The target is a Rap1a immunity protein domain-containing protein from Gammaproteobacteria. Its site is largely helical, mixing nonpolar patches with charged side chains.

Target sequence: MTRITSTLLFALLSTSAYAITEAQFESVRALGKLNGTALNCKYIDETRRMKRSLVSTVPKLRVIGEAFDQSTNDAFLEIISNRQPCPSESTLSQQVDHAIQALSTKFAETPTTLLPKP

Starting minibinder, 75 residues: MNKKEKIIEEFKKKAKWFIEFFLDDFEFLKPFIYGDEEGDEDGGEYYLTDYFEKKLDKFKRNLFLILKELLEEEE

Modelled complex:
């Protein structure tokens, strides 16, 4: 009977649905990259839009927050090291719209039990 | 105004903005920064976590390295 109990525990952990896919992490990192651009270029409305979208879309897990922050920092350092010019705010805004849509799509593919309604 | 003074002023402006950007995370990323003393995630108070303390240390180091790069480039 212990084997059945152990199997149930593993299934419950799996059904907690913290199986973050590579595609989901990529969508988070893509958003973080744009956030690093917004940081460097002082586009505060865009960074706030991205942060709100992240909070409303993804499970509040440390590994996701870390991926977003790491990607933000990496993009920022790359921009400074290479002296990359800032895109226009409207260009970045279009990229952010696309990244927010991709984030929503990728996280909607997880089991619905993790996305409580507001 | 000489080149060193100009670099220092540019660095000060960037540092001020980075601090404001970091503080913005406490408002707009609160659910990712949460964690009370008991580790309770249900309606607990939001605290600065080890994760963000490490992020802040790295951010400060990166600002220092950026200043060093600016100064070395002039040489």
């Amino acid at each position: 009977m212990t084997r059945i109990t152990s199997t149930l525990l593993f299934a419950l952990l799996s059904t907690s649905a913290y199986a973050i896919t590579e595609a989901q992490f990529e969508s988070v990192r893509a958003l973080g990259k744009l956030n690093g651009t917004a940081l460097n270029c002082k586009y505060i409305d865009e960074t706030r839009r991205m942060k709100r979208s992240l909070v409303s879309t993804v499970p509040k897990l440390r590994v996701i927050g870390e991926a977003f922050d790491q990607s933000t920092n990496d993009a920022f350092l790359e921009i400074i090291s290479n002296r990359q010019p800032c895109p226009s705010e409207s260009t970045l805004s279009q990229q952010v719209d696309h990244a927010i849509q991709a984030l929503s799509t990728k996280f909607a593919e997880t089991p619905t039990t993790l996305l409580p309604k507001p | 105004m000489n080149k060193k003074e100009k670099i220092i002023e540019e660095f000060k402006k960037k540092a001020k903005w980075f601090i404001e950007f970091f503080l913005d995370d406490f408002e707009f990323l609160k659910p990712f920064i949460y964690g009370d003393e008991e580790g309770d995630e249900d309606g607990g108070e939001y605290y600065l976590t080890d994760y963000f303390e490490k992020k802040l240390d790295k951010f400060k180091r990166n600002l220092f390295l950026i200043l060093k790069e600016l100064l070395e480039e002039e040489e």

Two binder helices meet this site. The first runs from around target L39 to V55 and K60, and the second passes target D69, F76 and R83. All structures and outcomes here are computed predictions, not measurements. Each trial makes substitutions in the parent, the best binder so far, and is compared with it.

Problem: On the second helix, Y51 grazes target G65, E66 and D69, while K55 forms a salt bridge with D69. What do Y51N and K55R do?

Solution: They are expected to reduce affinity sharply, and no reliable pose emerges. Arginine preserves the charge, so its shape or the missing tyrosine ring may be responsible.

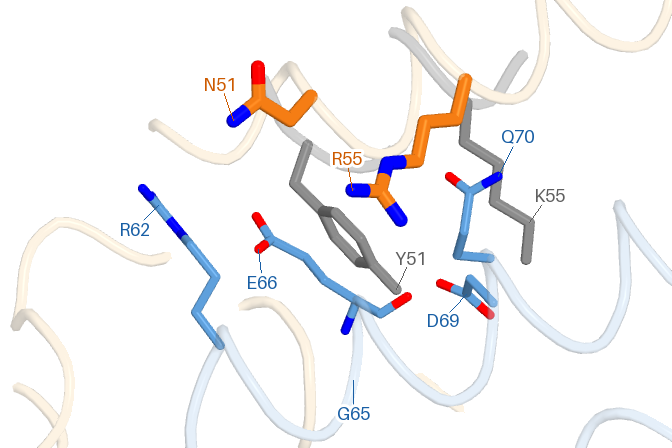
K55R and Y51N laid onto the parent's pose near target G65, E66 and D69, with old side chains gray, new ones orange and target residues blue. Only one of the repeated predictions is pictured each time, with dashes for its possible hydrogen bonds; the description keeps to bonds found in a majority of the models.

Problem: First-helix F32 nestles among target L54, V55, V58, K60, I64 and G65; second-helix L65 has no steady partner. What follows from F32I and L65A?

Solution: Predicted affinity is about unchanged, and the parent stays. I32 retains only target L54, V55 and V58, while A65 skims L77 and I80. Binder D24 gains contacts with target R48 and K51, perhaps compensating.

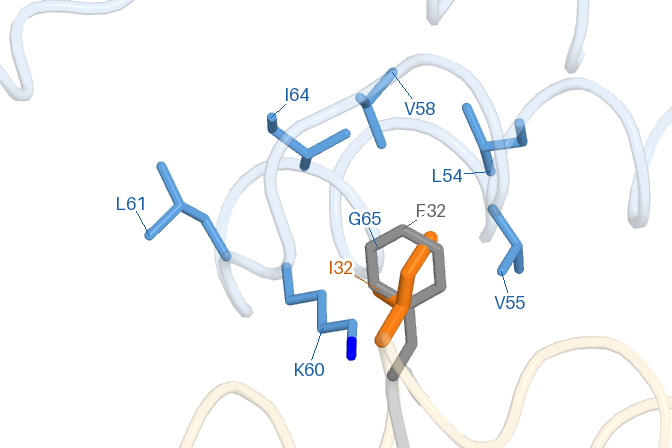
F32I beside target L54, V55, V58 and I64.

Problem: First-helix D25 pairs with target K51 but lies near the like-charged D69. What if D25E accompanies F32V in the nonpolar patch?

Solution: A large reduction in affinity is expected. The binder cannot be placed confidently; valine may underfill the patch, or the longer acid may fit poorly.

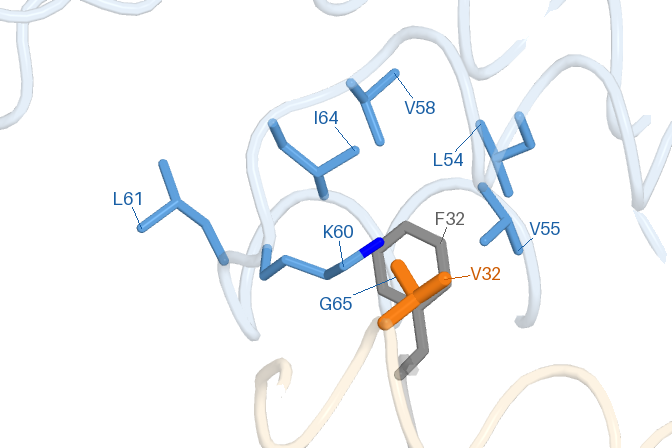
F32V among target L54, V55, V58 and I64.

Problem: K55 pairs with target D69. How does K55E alone fare?

Solution: It is expected to reduce affinity. No dependable pose results, but the charge reversal probably turns attraction into repulsion.

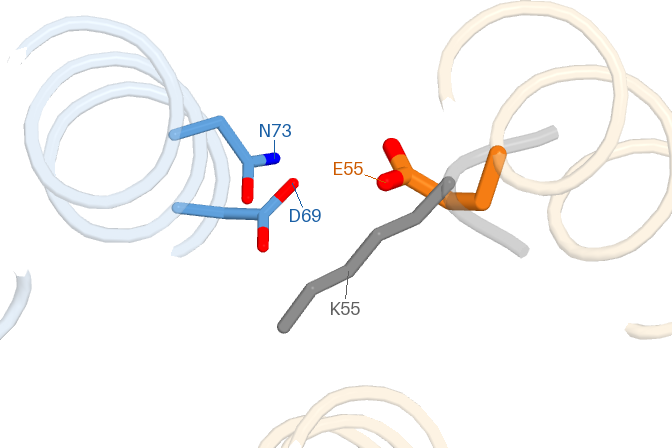
K55E near target D69 and N73.

Problem: First-helix L29 rests against target K51 and F68, and second-helix E69 brushes target S81. What about L29D with E69S?

Solution: Affinity is predicted to fall, with the pose unresolved. Burying a charge against target F68 is a plausible cost, though neither substitution is isolated.

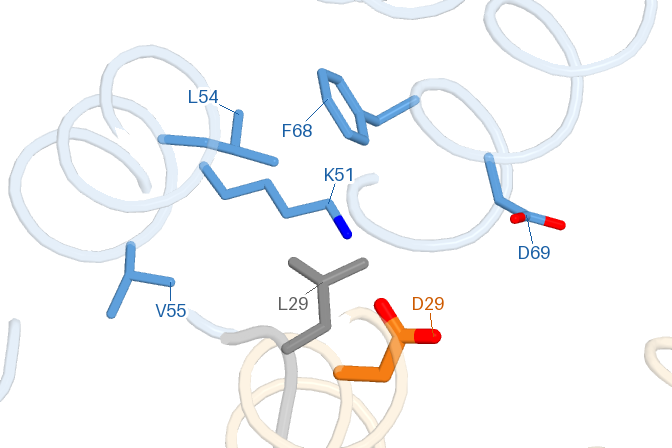
L29D beside target K51 and F68.

Problem: First-helix F21 lies against target L39 and T47, while Y51 lightly meets target G65, E66 and D69. What do F21I and Y51H bring?

Solution: The pair is expected to reduce affinity. Without a trustworthy pose, contacts cannot explain why.

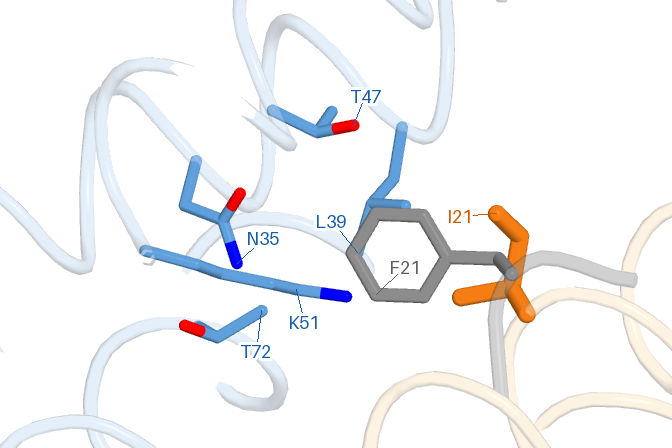
F21I near target L39 and T47.

Problem: On the second helix, K54 lacks a steady contact and I66 leans on target F76 and I80. How do K54R and I66V fare?

Solution: They are expected to enhance affinity, and both enter the parent. R54 forms a salt bridge with target E66, while V66 only grazes F76. Arginine's reach may outweigh the lost packing.

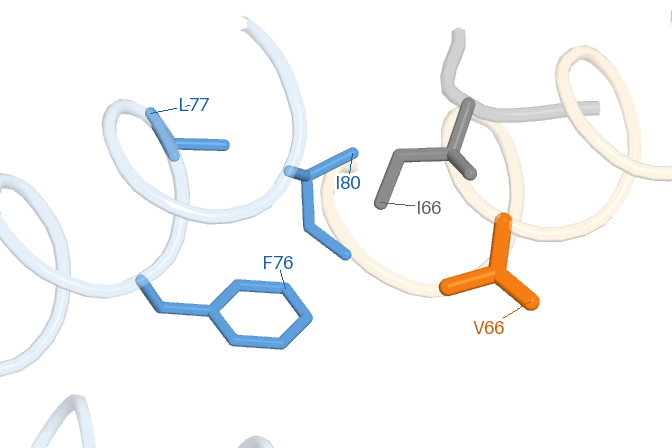
I66V beside target F76, L77 and I80.

Problem: F32 fills the patch around target V55, and E69 now touches target I80 and pairs with R83. What happens with F32I and E69S?

Solution: Reduced affinity is expected. I32 holds only target L54 and V55, and S69 has no lasting contact, so either loss could contribute.

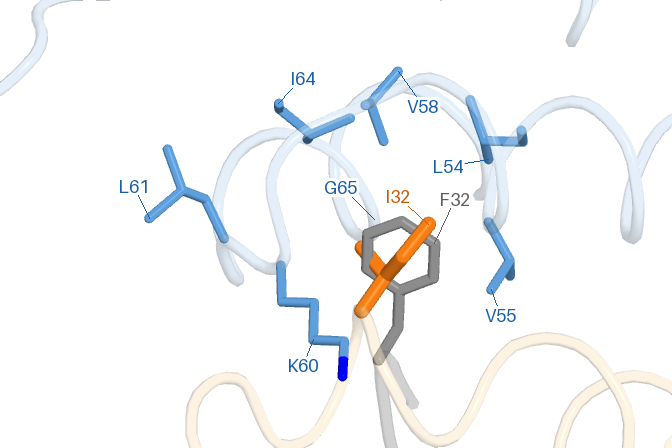
F32I facing target L54, V55, V58 and K60.

Problem: F21 contacts target L39, T47 and T72, and second-helix Y47 lies against target R62. What comes of F21L and Y47D?

Solution: They are expected to reduce affinity greatly, leaving no credible pose. Aspartate could attract arginine, but that apparently cannot offset removing both rings.

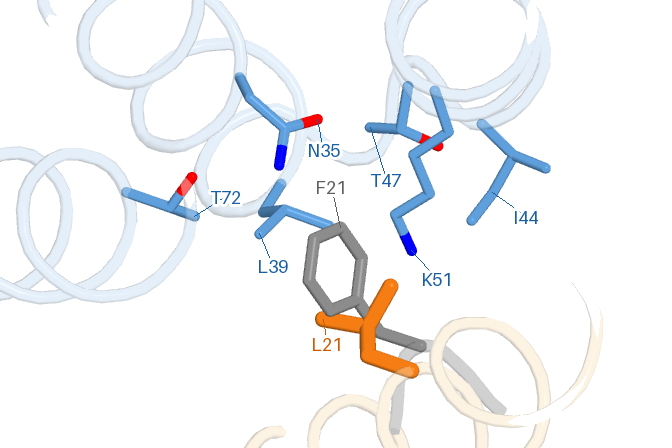
F21L near target L39, T47 and T72.

Problem: On the first helix, D24 bridges to target R48 and K51, and F28 lies across R48, K51 and R52. What do D24E and F28E do?

Solution: Predicted affinity drops steeply. E24 keeps its bridge only to target R48, and E28 touches only K51, although binder D36 and K55 gain packing. These basic side chains may favor a ring against their hydrocarbon stems over another acid.

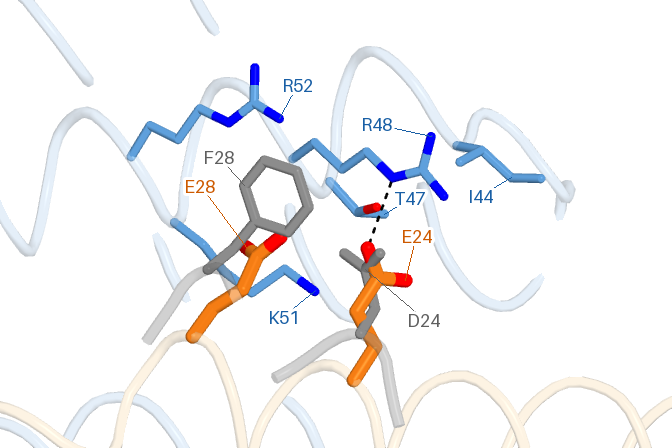
F28E and D24E beside target R48, K51 and R52.

Problem: First-helix P31 touches target V55 and K60, and Y47 touches target R62. How about P31I with Y47W?

Solution: This combination is expected to reduce affinity. Both positions keep their partners and W47 adds target E66, but the binder shifts. Despite other new contacts, D24 loses its bridge to target R48 and F28 leaves R48 and R52, which may explain the decline.

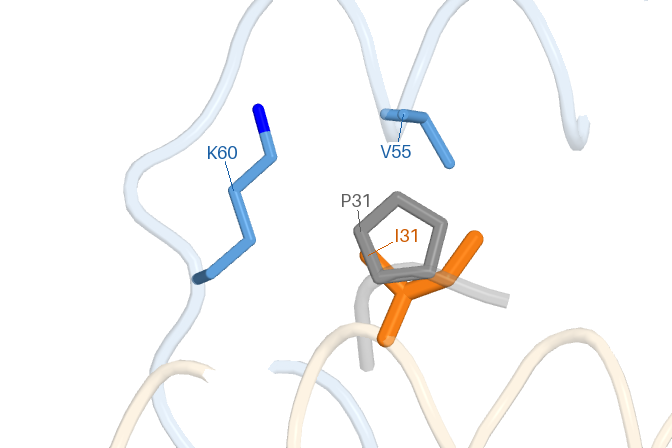
P31I against target V55 and K60.

Problem: F28 covers target R48, K51 and R52; second-helix N62 hydrogen-bonds to target N73 and touches F76. What follows from F28Q and N62D?

Solution: Affinity is expected to be much reduced, and the pose is uncertain. Losing the ring or placing a charge beside target F76 could each be costly.

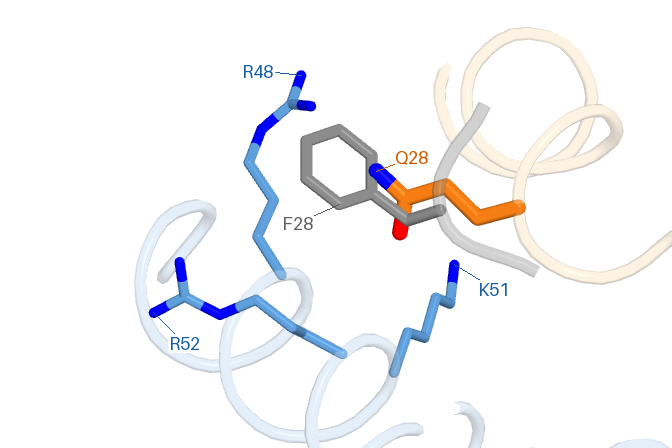
F28Q near target R48, K51 and R52.

Problem: F21 meets target L39, T47 and T72, while D24 pairs with target R48 and K51. What results from F21Q and D24E?

Solution: Expected affinity stays about level, and the parent is retained. Q21 touches only target L39, while E24 preserves both bridges. The ring thus seems dispensable here, though contacts do not explain why.

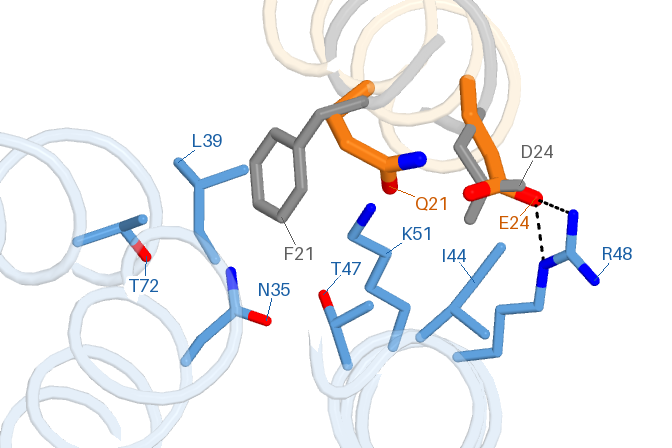
F21Q and D24E with target L39, T47, R48 and K51.

Problem: E73, near the second helix's end, forms a salt bridge with target R83. What does E73Q do?

Solution: No clear change in affinity is predicted, so the parent stands. Q73 loses the contact, and binder L65 gains target L77. The bridge may be redundant, since the parent's E69 also reaches target R83.

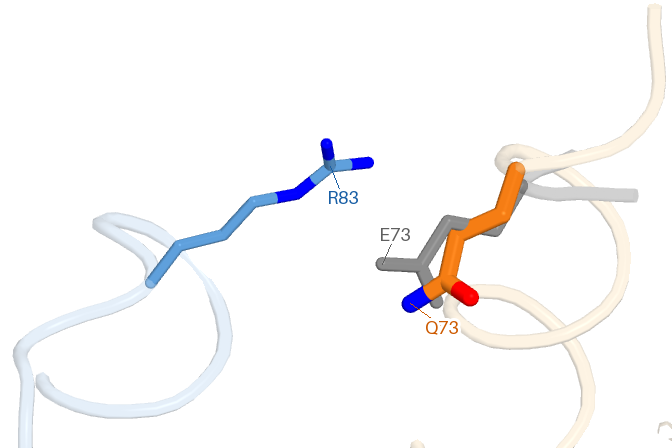
E73Q beside target R83.

Problem: First-helix K14 has no regular partner, and E69 engages target I80 and R83. How do K14E and E69S fare?

Solution: Enhanced affinity is expected, and both are carried forward. E14 bridges to target K42, S69 skims target I80, and L65 meets target L77. Since E69S also appears in unfavorable pairs, the new salt bridge is the likelier cause, though untested alone.

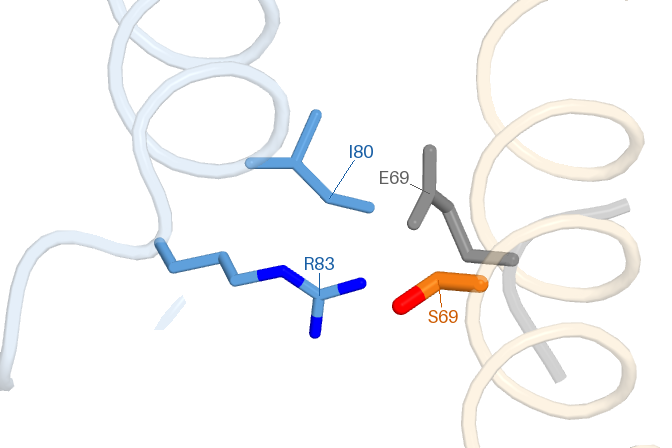
E69S near target I80 and R83.

Problem: First-helix F18 presses against target L39 and F76. What is the effect of F18L?

Solution: It is expected to enhance affinity and joins the parent. L18 only brushes those residues, while binder R61 gains a hydrogen bond to the backbone of target N73. A smaller side chain may let the second helix settle better.

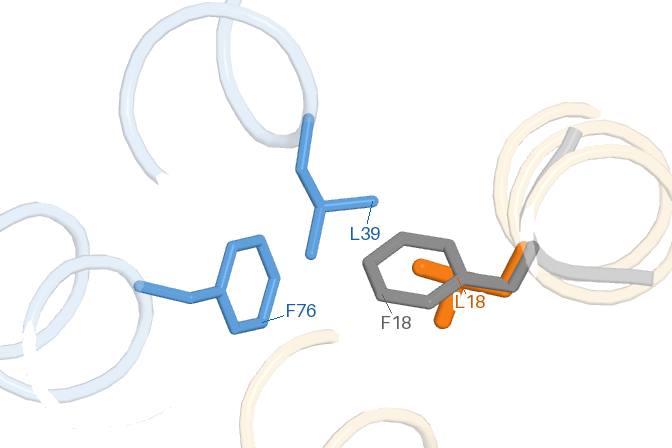
F18L beside target L39 and F76.

Problem: D24 pairs with target R48 and K51, and K55 with target D69. What happens with D24E and K55L?

Solution: They are expected to reduce affinity substantially. L55 loses steady contact and E24 bridges only to target R48. Binder F21, F28 and L29 shed some packing, despite new contacts at L29 and F32. As with K55E, losing the bridge to target D69 is a likely cause.

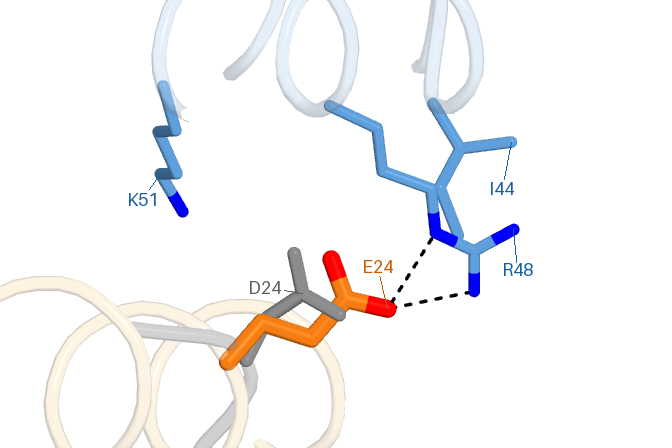
D24E near target I44, R48 and K51.

The best design carries K14E, F18L, K54R, I66V and E69S. Its interface is confidently modelled, and together these substitutions are expected to enhance affinity greatly over the start.

Final sequence: MNKKEKIIEEFKKEAKWLIEFFLDDFEFLKPFIYGDEEGDEDGGEYYLTDYFERKLDKFKRNLFLVLKSLLEEEE

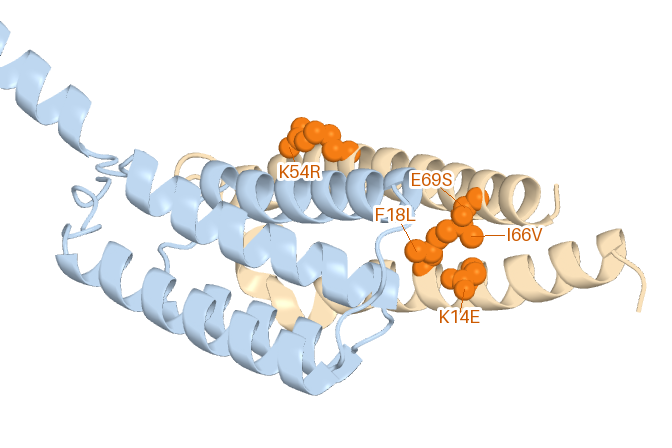
The final complex, with the target pale blue, the binder pale orange and side chains differing from the start as orange spheres.

The predictions favor a first helix with broad nonpolar contacts: W17 by target L39 and I44 (never varied), F28 across target R48, K51 and R52, L29 against target F68, and F32 in the patch around target V55. Complementary charges accompany them, with acids at binder positions 14, 24 and 25 facing target K42, R48 and K51. On the second helix, they favor R54 and K55 opposite target E66 and D69, and retain a neutral hydrogen-bonding N62 by target N73.

Leucine is preferred to phenylalanine at binder position 18, and glutamine is tolerated at 73 and, alongside D24E, at 21. The predictions disfavor reversing the charge at 55. Paired substitutions also caution against otherwise replacing K55, putting polar residues at 28 or 29, shrinking F32, or exchanging Y47 or Y51.